Substitutions in a nanobody against a Salinisphaera DUF3253 protein

The target is a DUF3253 domain-containing protein from an unclassified Salinisphaera, possibly just one domain of it: MSRLEDADPIIAAIRRLTGSRGPDRTCCPSEVARRVAADDWRSAMSAVRAAAVTLACRGEIDICRGGLTLDPEAPLRGPIRLRRRGC

The starting nanobody is: QVQLVESGGGSVQAGGSLRLSCAASGQTSSSMVFGWFRQAPGKEREGVAALMKTVGFTYYADSVKGRFTVSLDNAKNTVYLQMNSLKPEDTALYYCAATKIVRFGASRPESYDYWGQGTQVTVSA

Backbone model:
């Protein structure tokens, strides 16, 4: 099952961007979307958010709002930020 | 629209090497995902390798890891598959595929909108 995530360019993009920012800085999902769908980044937003939930549920990243870590299994409404987990 | 033309196939003995090329033309994008697939007689088409340069993404099937390398020459819009240490089980028709929009995993044929005609690779014992 882990090999399926290795075949996902959106997951790879999230890992790369959150990794370059480190555990102290966040990035916006639209930054990921612009890298994977330059011609129509808005169309990639739901896929990016879904991939972020996958990674957060696995403990690789945190999904944040206003400095608070959100529960990735709860509905995520409104703006969010992504951050590498420090562990 | 995007056109893909593969080349570089042929016959080699086991242990040999081949480099496949896939020239992309038309309405290409800097954020394209390229994939290599193969299909042997009587088998389903399987993903072999994939690349999206803008995010540093590469994928290789377990059966080819360490032997195959995918790369992209942006100036020529050409994707390569370097195949080393070839085995008879690598014999197949190899296809280049591309998409501007990722909807599924890169190893799935359903993720790709554009396809080449294929180039035959035959590896003899």
């Amino acid at each position: 099952m882990s090999r399926l995530e290795d075949a996902d360019p959106i997951i790879a993009a999230i890992r790369r961007l959150t990794g370059s920012r480190g555990p102290d800085r966040t990035c916006c999902p639209s930054e990921v979307a612009r890298r994977v769908a330059a011609d129509d980044w808005r169309s990639a937003m739901s896929a990016v958010r879904a991939a972020a939930v996958t990674l957060a549920c696995r403990g690789e990243i945190d999904i944040c709002r206003g400095g608070l870590t959100l529960d990735p299994e709860a509905p995520l409404r409104g703006p969010i930020r992504l951050r590498r987990r420090g562990c | 629209q995007v056109q893909l033309v593969e080349s570089g196939g042929g016959s080699v003995q086991a242990g040999g090497s081949l480099r496949l090329s896939c020239a992309a033309s038309g309405q290409t994008s800097s954020s394209m995902v390229f994939g290599w697939f193969r299909q042997a007689p009587g088998k389903e088409r399987e993903g072999v390798a994939a690349l999206m340069k803008t995010v540093g993404f590469t994928y290789y099937a377990d059966s080819v890891k360490g032997r195959f390398t995918v790369s992209l020459d942006n100036a020529k819009n050409t994707v390569y598959l370097q195949m080393n240490s070839l085995k008879p089980e690598d014999t197949a028709l190899y296809y280049c595929a591309a998409t501007k929009i990722v909807r599924f995993g890169a190893s799935r044929p359903e993720s790709y909108d554009y396809w080449g005609q294929g180039t035959q690779v035959t590896v003899s014992a």

Residues are numbered sequentially along each chain, not by an antibody scheme. The target site includes the stretch from Asp6 to Arg16 and the stretch from Arg35 to Ala47, both largely helical. Small nonpolar residues such as Ala7, Pro9, Ala13 and Val36 lie among charged ones. At the start, the nanobody's CDR2 covers much of this surface, with Phe57 against target Ala7, Asp8, Pro9 and Ala12. CDR1 hydrogen-bonds to target Ala38 and Asp39, and CDR3 meets Ala7 and Pro9.

All structures and outcomes here come from prediction, not measurement, and real binding may differ. Each design is built from and compared with the baseline, the best design so far.

The first design, Ile101→Tyr in CDR3, ranks better. The isoleucine has no steady contact, whereas the tyrosine lies against target Val36, Ala37 and Ala44. Its longer, flat side chain probably covers nonpolar surface that was out of reach. Binder Ser31 also gains contact with Val36, while Val55 loses target Arg35. Tyr101 joins the baseline.

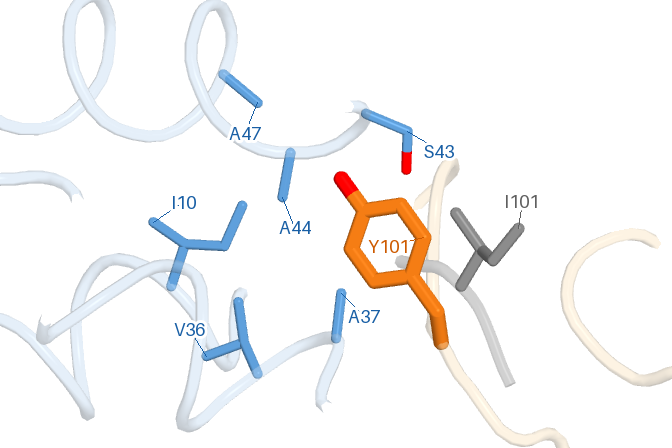
Ile101→Tyr near target Val36, Ala37 and Ala44, with the old side chain gray, the new one orange and target residues blue. The close-ups each come from a single predicted structure, whose polar contacts are dashed; the text goes by what most predictions agree on, which may be fewer bonds.

Ser31→Thr in CDR1 ranks worse. Both residues touch target Val36, Ala37 and Ala38, but only serine hydrogen-bonds to the Ala38 backbone. Threonine's extra methyl group may keep its hydroxyl from lining up, so Ser31 stays.

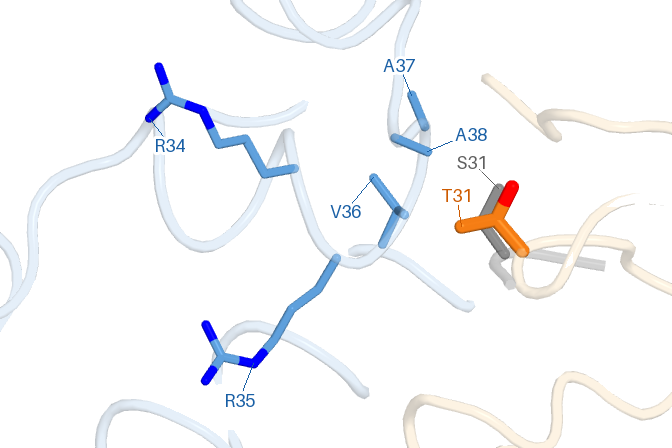
Ser31→Thr beside target Val36, Ala37 and Ala38.

Tyr59→Phe in CDR2 with Tyr101→Arg is strongly disfavored by the calculation. Phe59 keeps the contact with target Ala7. Arg101 trades the packing on Val36, Ala37 and Ala44 for a salt bridge to target Asp40, and binder Val102 picks up Ile10. An exposed salt bridge may be poor compensation for buried nonpolar surface, though the substitutions are not tested separately.

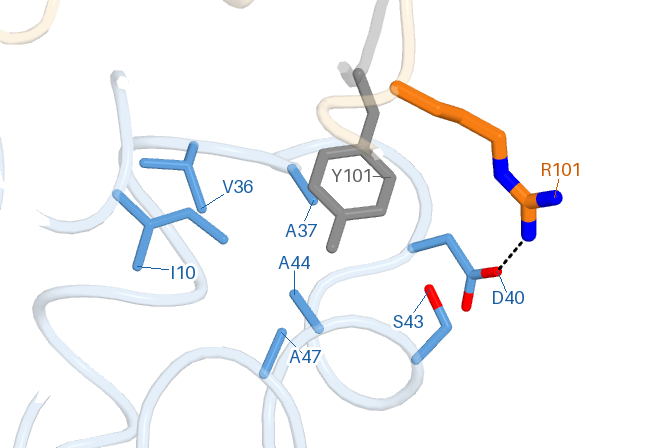
Tyr101→Arg among target Val36, Ala37, Asp40 and Ala44.

Combining Thr54→Glu, Phe57→Ala and Arg103→Gln ranks far worse. The variant cannot be placed reliably on the target. In the baseline, Thr54 only grazes target Arg16 and Arg35, and Arg103 grazes Ser43, while Phe57 spreads over Ala7, Asp8, Pro9 and Ala12. Losing that ring is the likeliest cause, but the others may contribute.

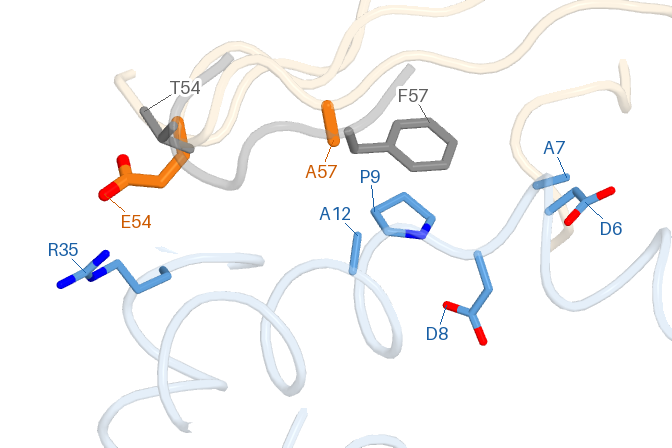
Phe57→Ala and Thr54→Glu, overlaid on the baseline pose, with target Ala7, Asp8, Pro9, Ala12 and Arg35.

Ser30→Thr, Ser31→Ile and Lys53→Asn together also rank far worse, and no dependable complex emerges. Ser30 is only marginally in contact with target Ala38, and Lys53 has no steady partner. Suspicion falls on Ile31, which is branched like threonine and has no hydroxyl for the Ala38 backbone.

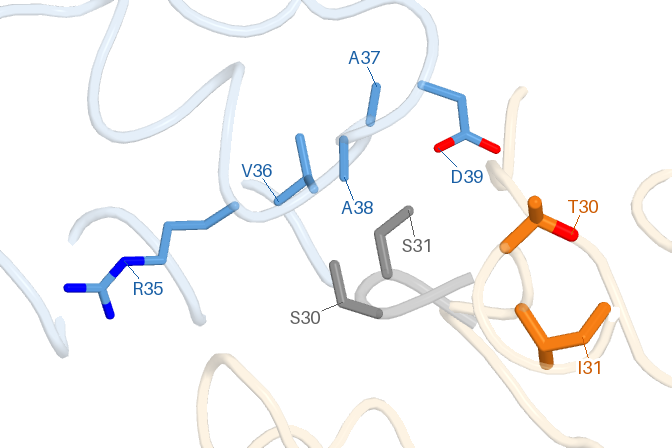
Ser31→Ile and Ser30→Thr, overlaid on the baseline pose, along target Arg35 to Asp39.

With Thr54→Ser, Gly56→Asp and Gly105→Ser, the design ranks about the same. Ser54 hydrogen-bonds to the backbone of target Arg35, Asp56 turns a glancing contact with Arg16 into a salt bridge, and position 105 still just brushes Ala7. Binder Met52 gains contact with Pro9. The new polar bonds may only repay the cost of displacing water, and none of these substitutions is kept.

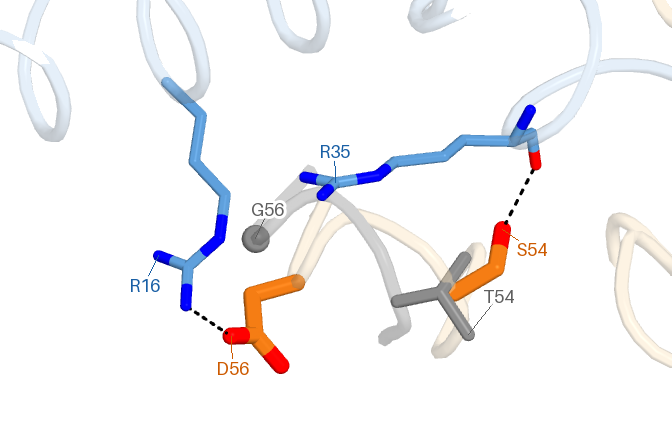
Thr54→Ser and Gly56→Asp with target Arg16 and Arg35.

Val102→Phe in CDR3 is strongly disfavored by the calculation. Valine rests on target Pro9, but with phenylalanine the nanobody has no reliable placement. Since this is the only substitution, the position itself is sensitive, probably because it lacks room for a ring.

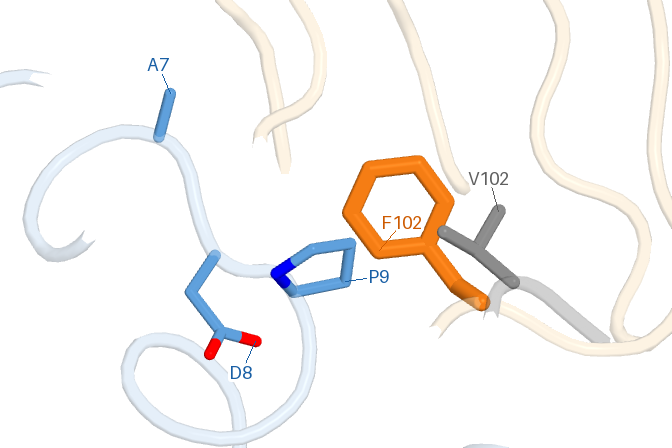
Val102→Phe next to target Ala7, Asp8 and Pro9.

The CDR2 pair Gly56→Trp and Phe57→Tyr ranks far worse, again leaving the complex uncertain. Tryptophan puts great bulk where glycine just reaches target Arg16, and tyrosine adds a hydroxyl to the ring that covers Ala7 through Pro9 and Ala12. Either could disturb the loop's fit.

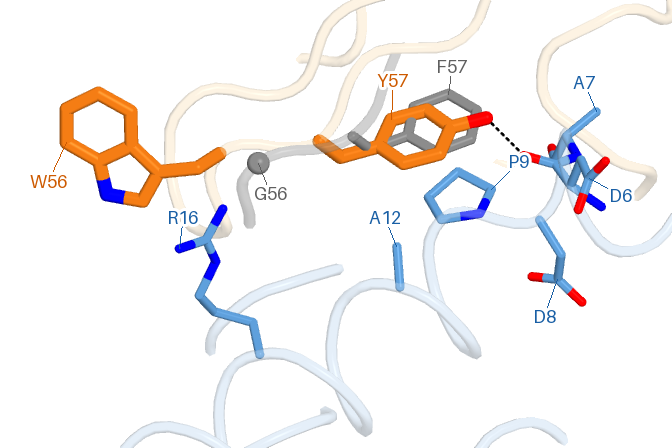
Phe57→Tyr and Gly56→Trp near target Ala7, Pro9, Ala12 and Arg16.

Val55→Ile, Phe104→Gly and Gly105→Ser together rank better. Val55 touches target Ala13, while the slightly longer isoleucine also reaches Pro9, Ala12 and Arg35. Phe104 has no steady contact, Gly104 skims Ala7, Asp8 and Pro9, and position 105 remains peripheral. Fuller packing at 55 is a plausible explanation, although removing the ring may also help CDR3 settle. All three enter the baseline.

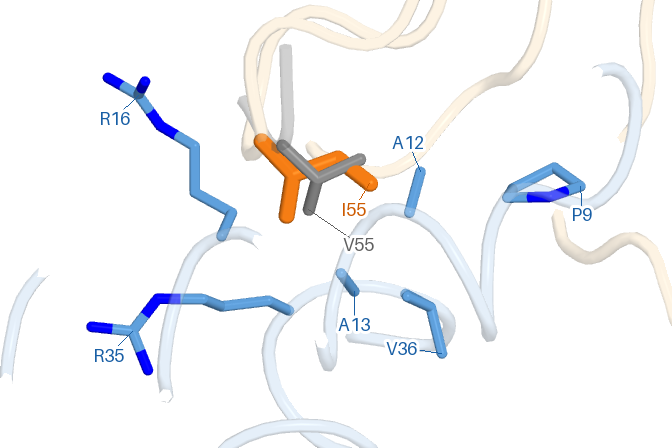
Val55→Ile among target Pro9, Ala12, Ala13 and Arg35.

The calculation strongly disfavors Ile55→Leu with Tyr101→Phe and Val102→His, and finds no convincing arrangement. Each alters a packing residue: Ile55 around target Ala13, Tyr101 on Val36, Ala37 and Ala44, and Val102 on Pro9. A ring at 102 again accompanies a large drop, so little can be concluded about Leu55 or Phe101.

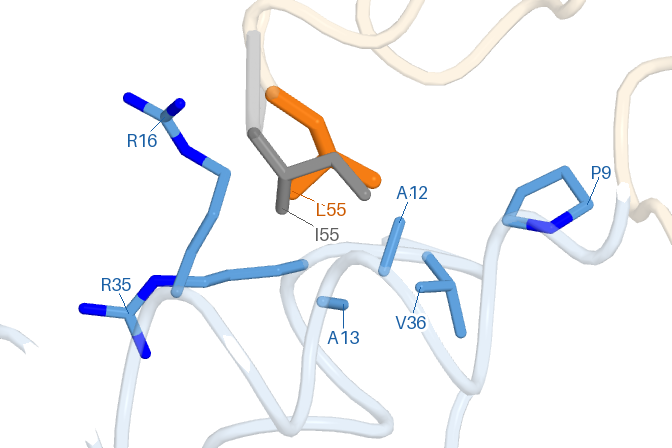
Ile55→Leu with target Pro9, Ala12, Ala13 and Arg35.

Ser31→Lys ranks worse. Serine touches target Val36 and hydrogen-bonds to the Ala38 backbone, whereas lysine lies along Ala37 and Ala38 and bonds to the Arg34 backbone. Binder Val102 gains Ile10, but Ser29 and Thr54 lose their hydrogen bonds to Asp39 and Arg35, and Ile55 leaves Ala12. The longer side chain seems to unsettle its neighbors.

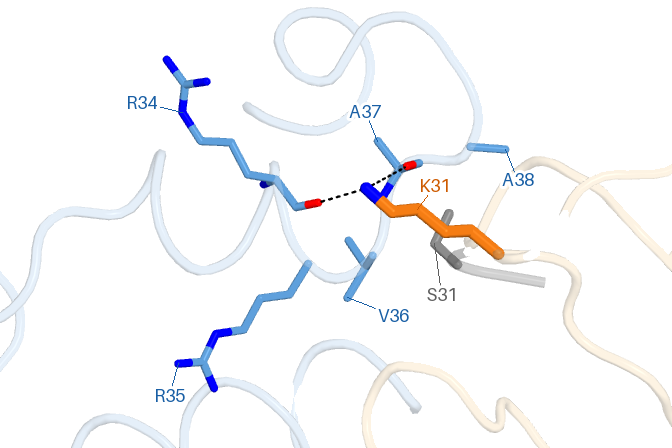
Ser31→Lys along target Arg34 to Ala38.

Met52→Ile with Gly104→Arg ranks far worse and yields no trustworthy placement. In the baseline, flexible Met52 touches target Pro9 and Val36, and Gly104 passes close to Ala7, Asp8 and Pro9. A branched residue at 52 or a long charged one at 104 could crowd this area, and the design cannot distinguish them.

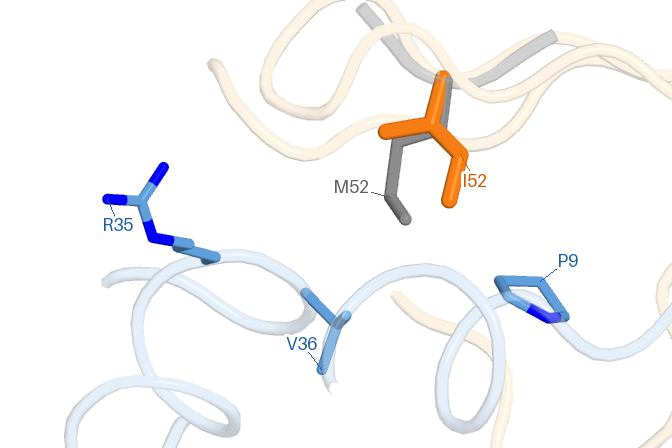
Met52→Ile near target Pro9, Arg35 and Val36.

Ala106→Ile in CDR3 is strongly disfavored by the calculation. Both residues touch target Pro9 and make a backbone-to-backbone hydrogen bond with Ala7, so the local contacts do not explain the drop. Farther away, binder Ser31 shifts from Val36 to Ala37 and loses its Ala38 bond, Ile55 loses Ala12, and framework Asp62 gains a salt bridge to target Arg3. The extra bulk may tilt the nanobody.

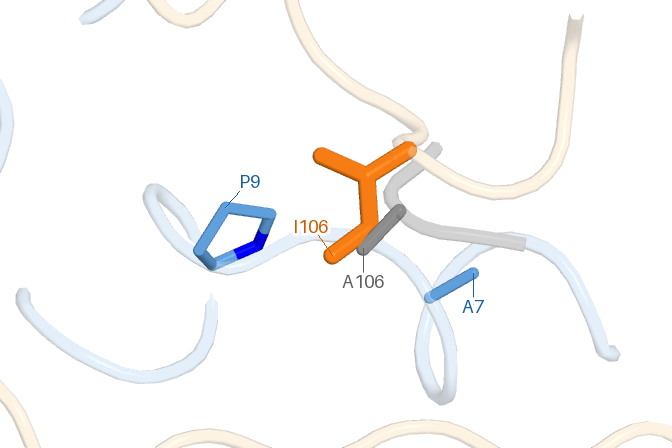
Ala106→Ile beside target Ala7 and Pro9.

Met52→Gln with Arg103→Leu is favored by the calculation. Glutamine exchanges methionine's packing on target Pro9 and Val36 for a hydrogen bond to the Val36 backbone. Arg103 only grazes Ala47, whereas leucine settles on Ile10 and Ala44, nonpolar residues that should suit it better. Binder Ile55 gains Val36, Tyr59 gains Asp6 and Tyr101 gains Asp40. CDR1 loosens, losing its Val36 contact and its hydrogen bonds to Ala38 and Asp39. The credit cannot be divided, and both substitutions carry forward.

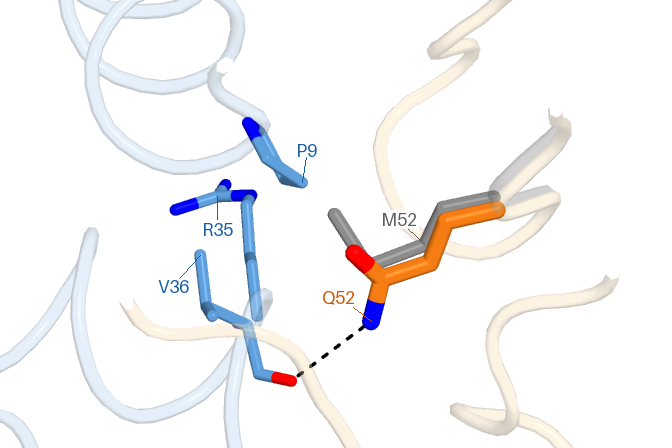
Met52→Gln near target Pro9, Arg35 and Val36.

Tyr59→Met ranks worse. Tyrosine lies on target Asp6 and Ala7, while methionine keeps only Ala7. Binder Leu103 also loses Ile10, although Tyr101 gains a hydrogen bond to Ser43. The broad tyrosine side chain probably supports this edge of the interface better than a flexible one.

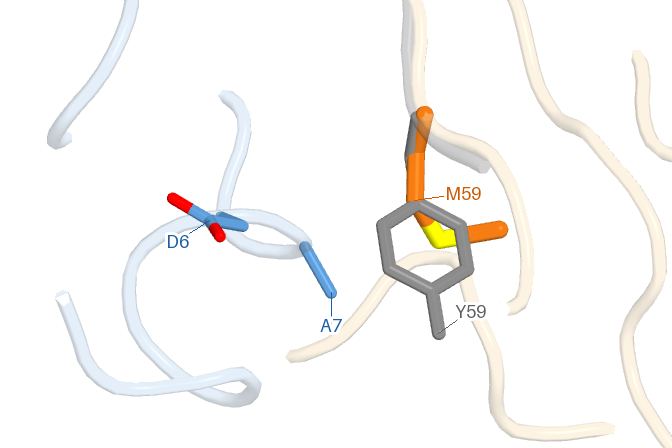
Tyr59→Met with target Asp6 and Ala7.

Val102→Met and Ala106→Ser together rank far worse. Met102 still touches target Pro9. Ser106 keeps the backbone bond to Ala7 and adds one from its side chain, but loses Pro9. These modest changes hardly account for the size of the drop, though both enlarge residues that have already proved sensitive to bulk.

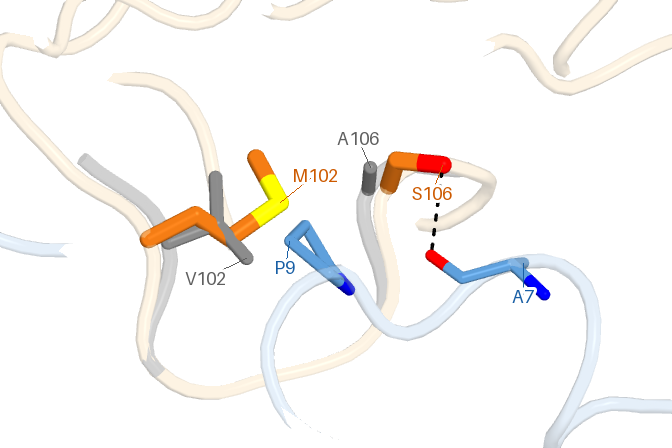
Ala106→Ser and Val102→Met with target Ala7 and Pro9.

The set Gly56→Ser, Tyr101→Pro and Ser105→Glu is strongly disfavored by the calculation. Ser56 gains a backbone hydrogen bond to target Arg16, Glu105 presses on Ala7, and binder Lys100 forms a salt bridge with Asp40. Pro101 keeps Val36 and Ala37 but lacks tyrosine's packing and hydrogen bond with Asp40. Binder Ile55, Tyr59 and Leu103 lose Ala13, Asp6 and Ala44, respectively. Proline may reshape CDR3, with the new polar bonds unable to offset the lost packing.

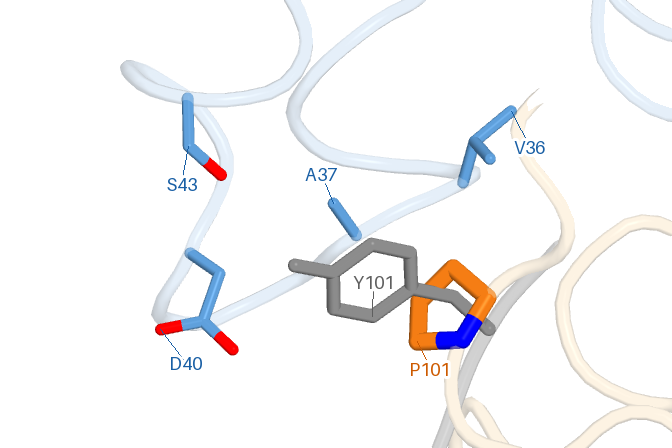
Tyr101→Pro near target Val36, Ala37, Asp40 and Ser43.

Ser31→Phe with Ile55→Asp ranks far worse, and the complex is no longer modelled with confidence. Ser31 by now only brushes target Arg35, Val36 and Ala38, but a ring there may not fit. Aspartate puts a charge where Ile55 covers Pro9, Ala13, Arg35 and Val36, which is likely costly even with arginines nearby.

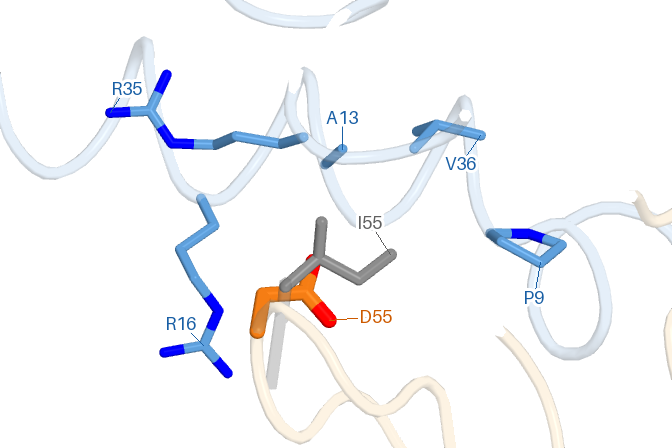
Ile55→Asp, overlaid on the baseline pose, with target Pro9, Ala13, Arg16, Arg35 and Val36.

The best design overall is the baseline reached with Met52→Gln and Arg103→Leu, which also carries Val55→Ile, Ile101→Tyr, Phe104→Gly and Gly105→Ser. It ranks far better than the start, and its interface is predicted with moderate confidence.

Its sequence is: QVQLVESGGGSVQAGGSLRLSCAASGQTSSSMVFGWFRQAPGKEREGVAALQKTIGFTYYADSVKGRFTVSLDNAKNTVYLQMNSLKPEDTALYYCAATKYVLGSASRPESYDYWGQGTQVTVSA

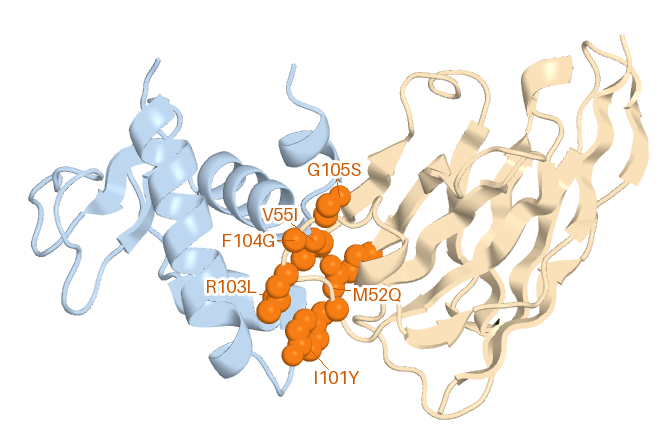
The final complex, with the target pale blue, the nanobody pale orange and side chains that differ from the start as orange spheres.

The predictions favor a binder that covers the target's small nonpolar residues with closely fitted side chains. In CDR2, that means Ile55 over target Pro9, Ala13 and Val36, Phe57 over Ala7 to Pro9 and Ala12, and Tyr59 at Asp6 and Ala7. In CDR3, it means Tyr101 across Val36, Ala37 and Asp40, and Leu103 on Ile10 and Ala44. Binder Gln52 and Thr54 supply hydrogen bonds to the target backbone at Val36 and Arg35, and framework Lys65 pairs with Asp6. Support is firmest for Tyr101 and Tyr59, each compared through a single substitution.

Near target Pro9, the predictions favor staying compact, with Val102, Ala106 and probably Gly104, and they prefer serine to larger residues at binder position 31. They argue against adding bulk at these places or replacing packing residues with charged ones. Extra salt bridges and hydrogen bonds alone give little reason to expect tighter binding.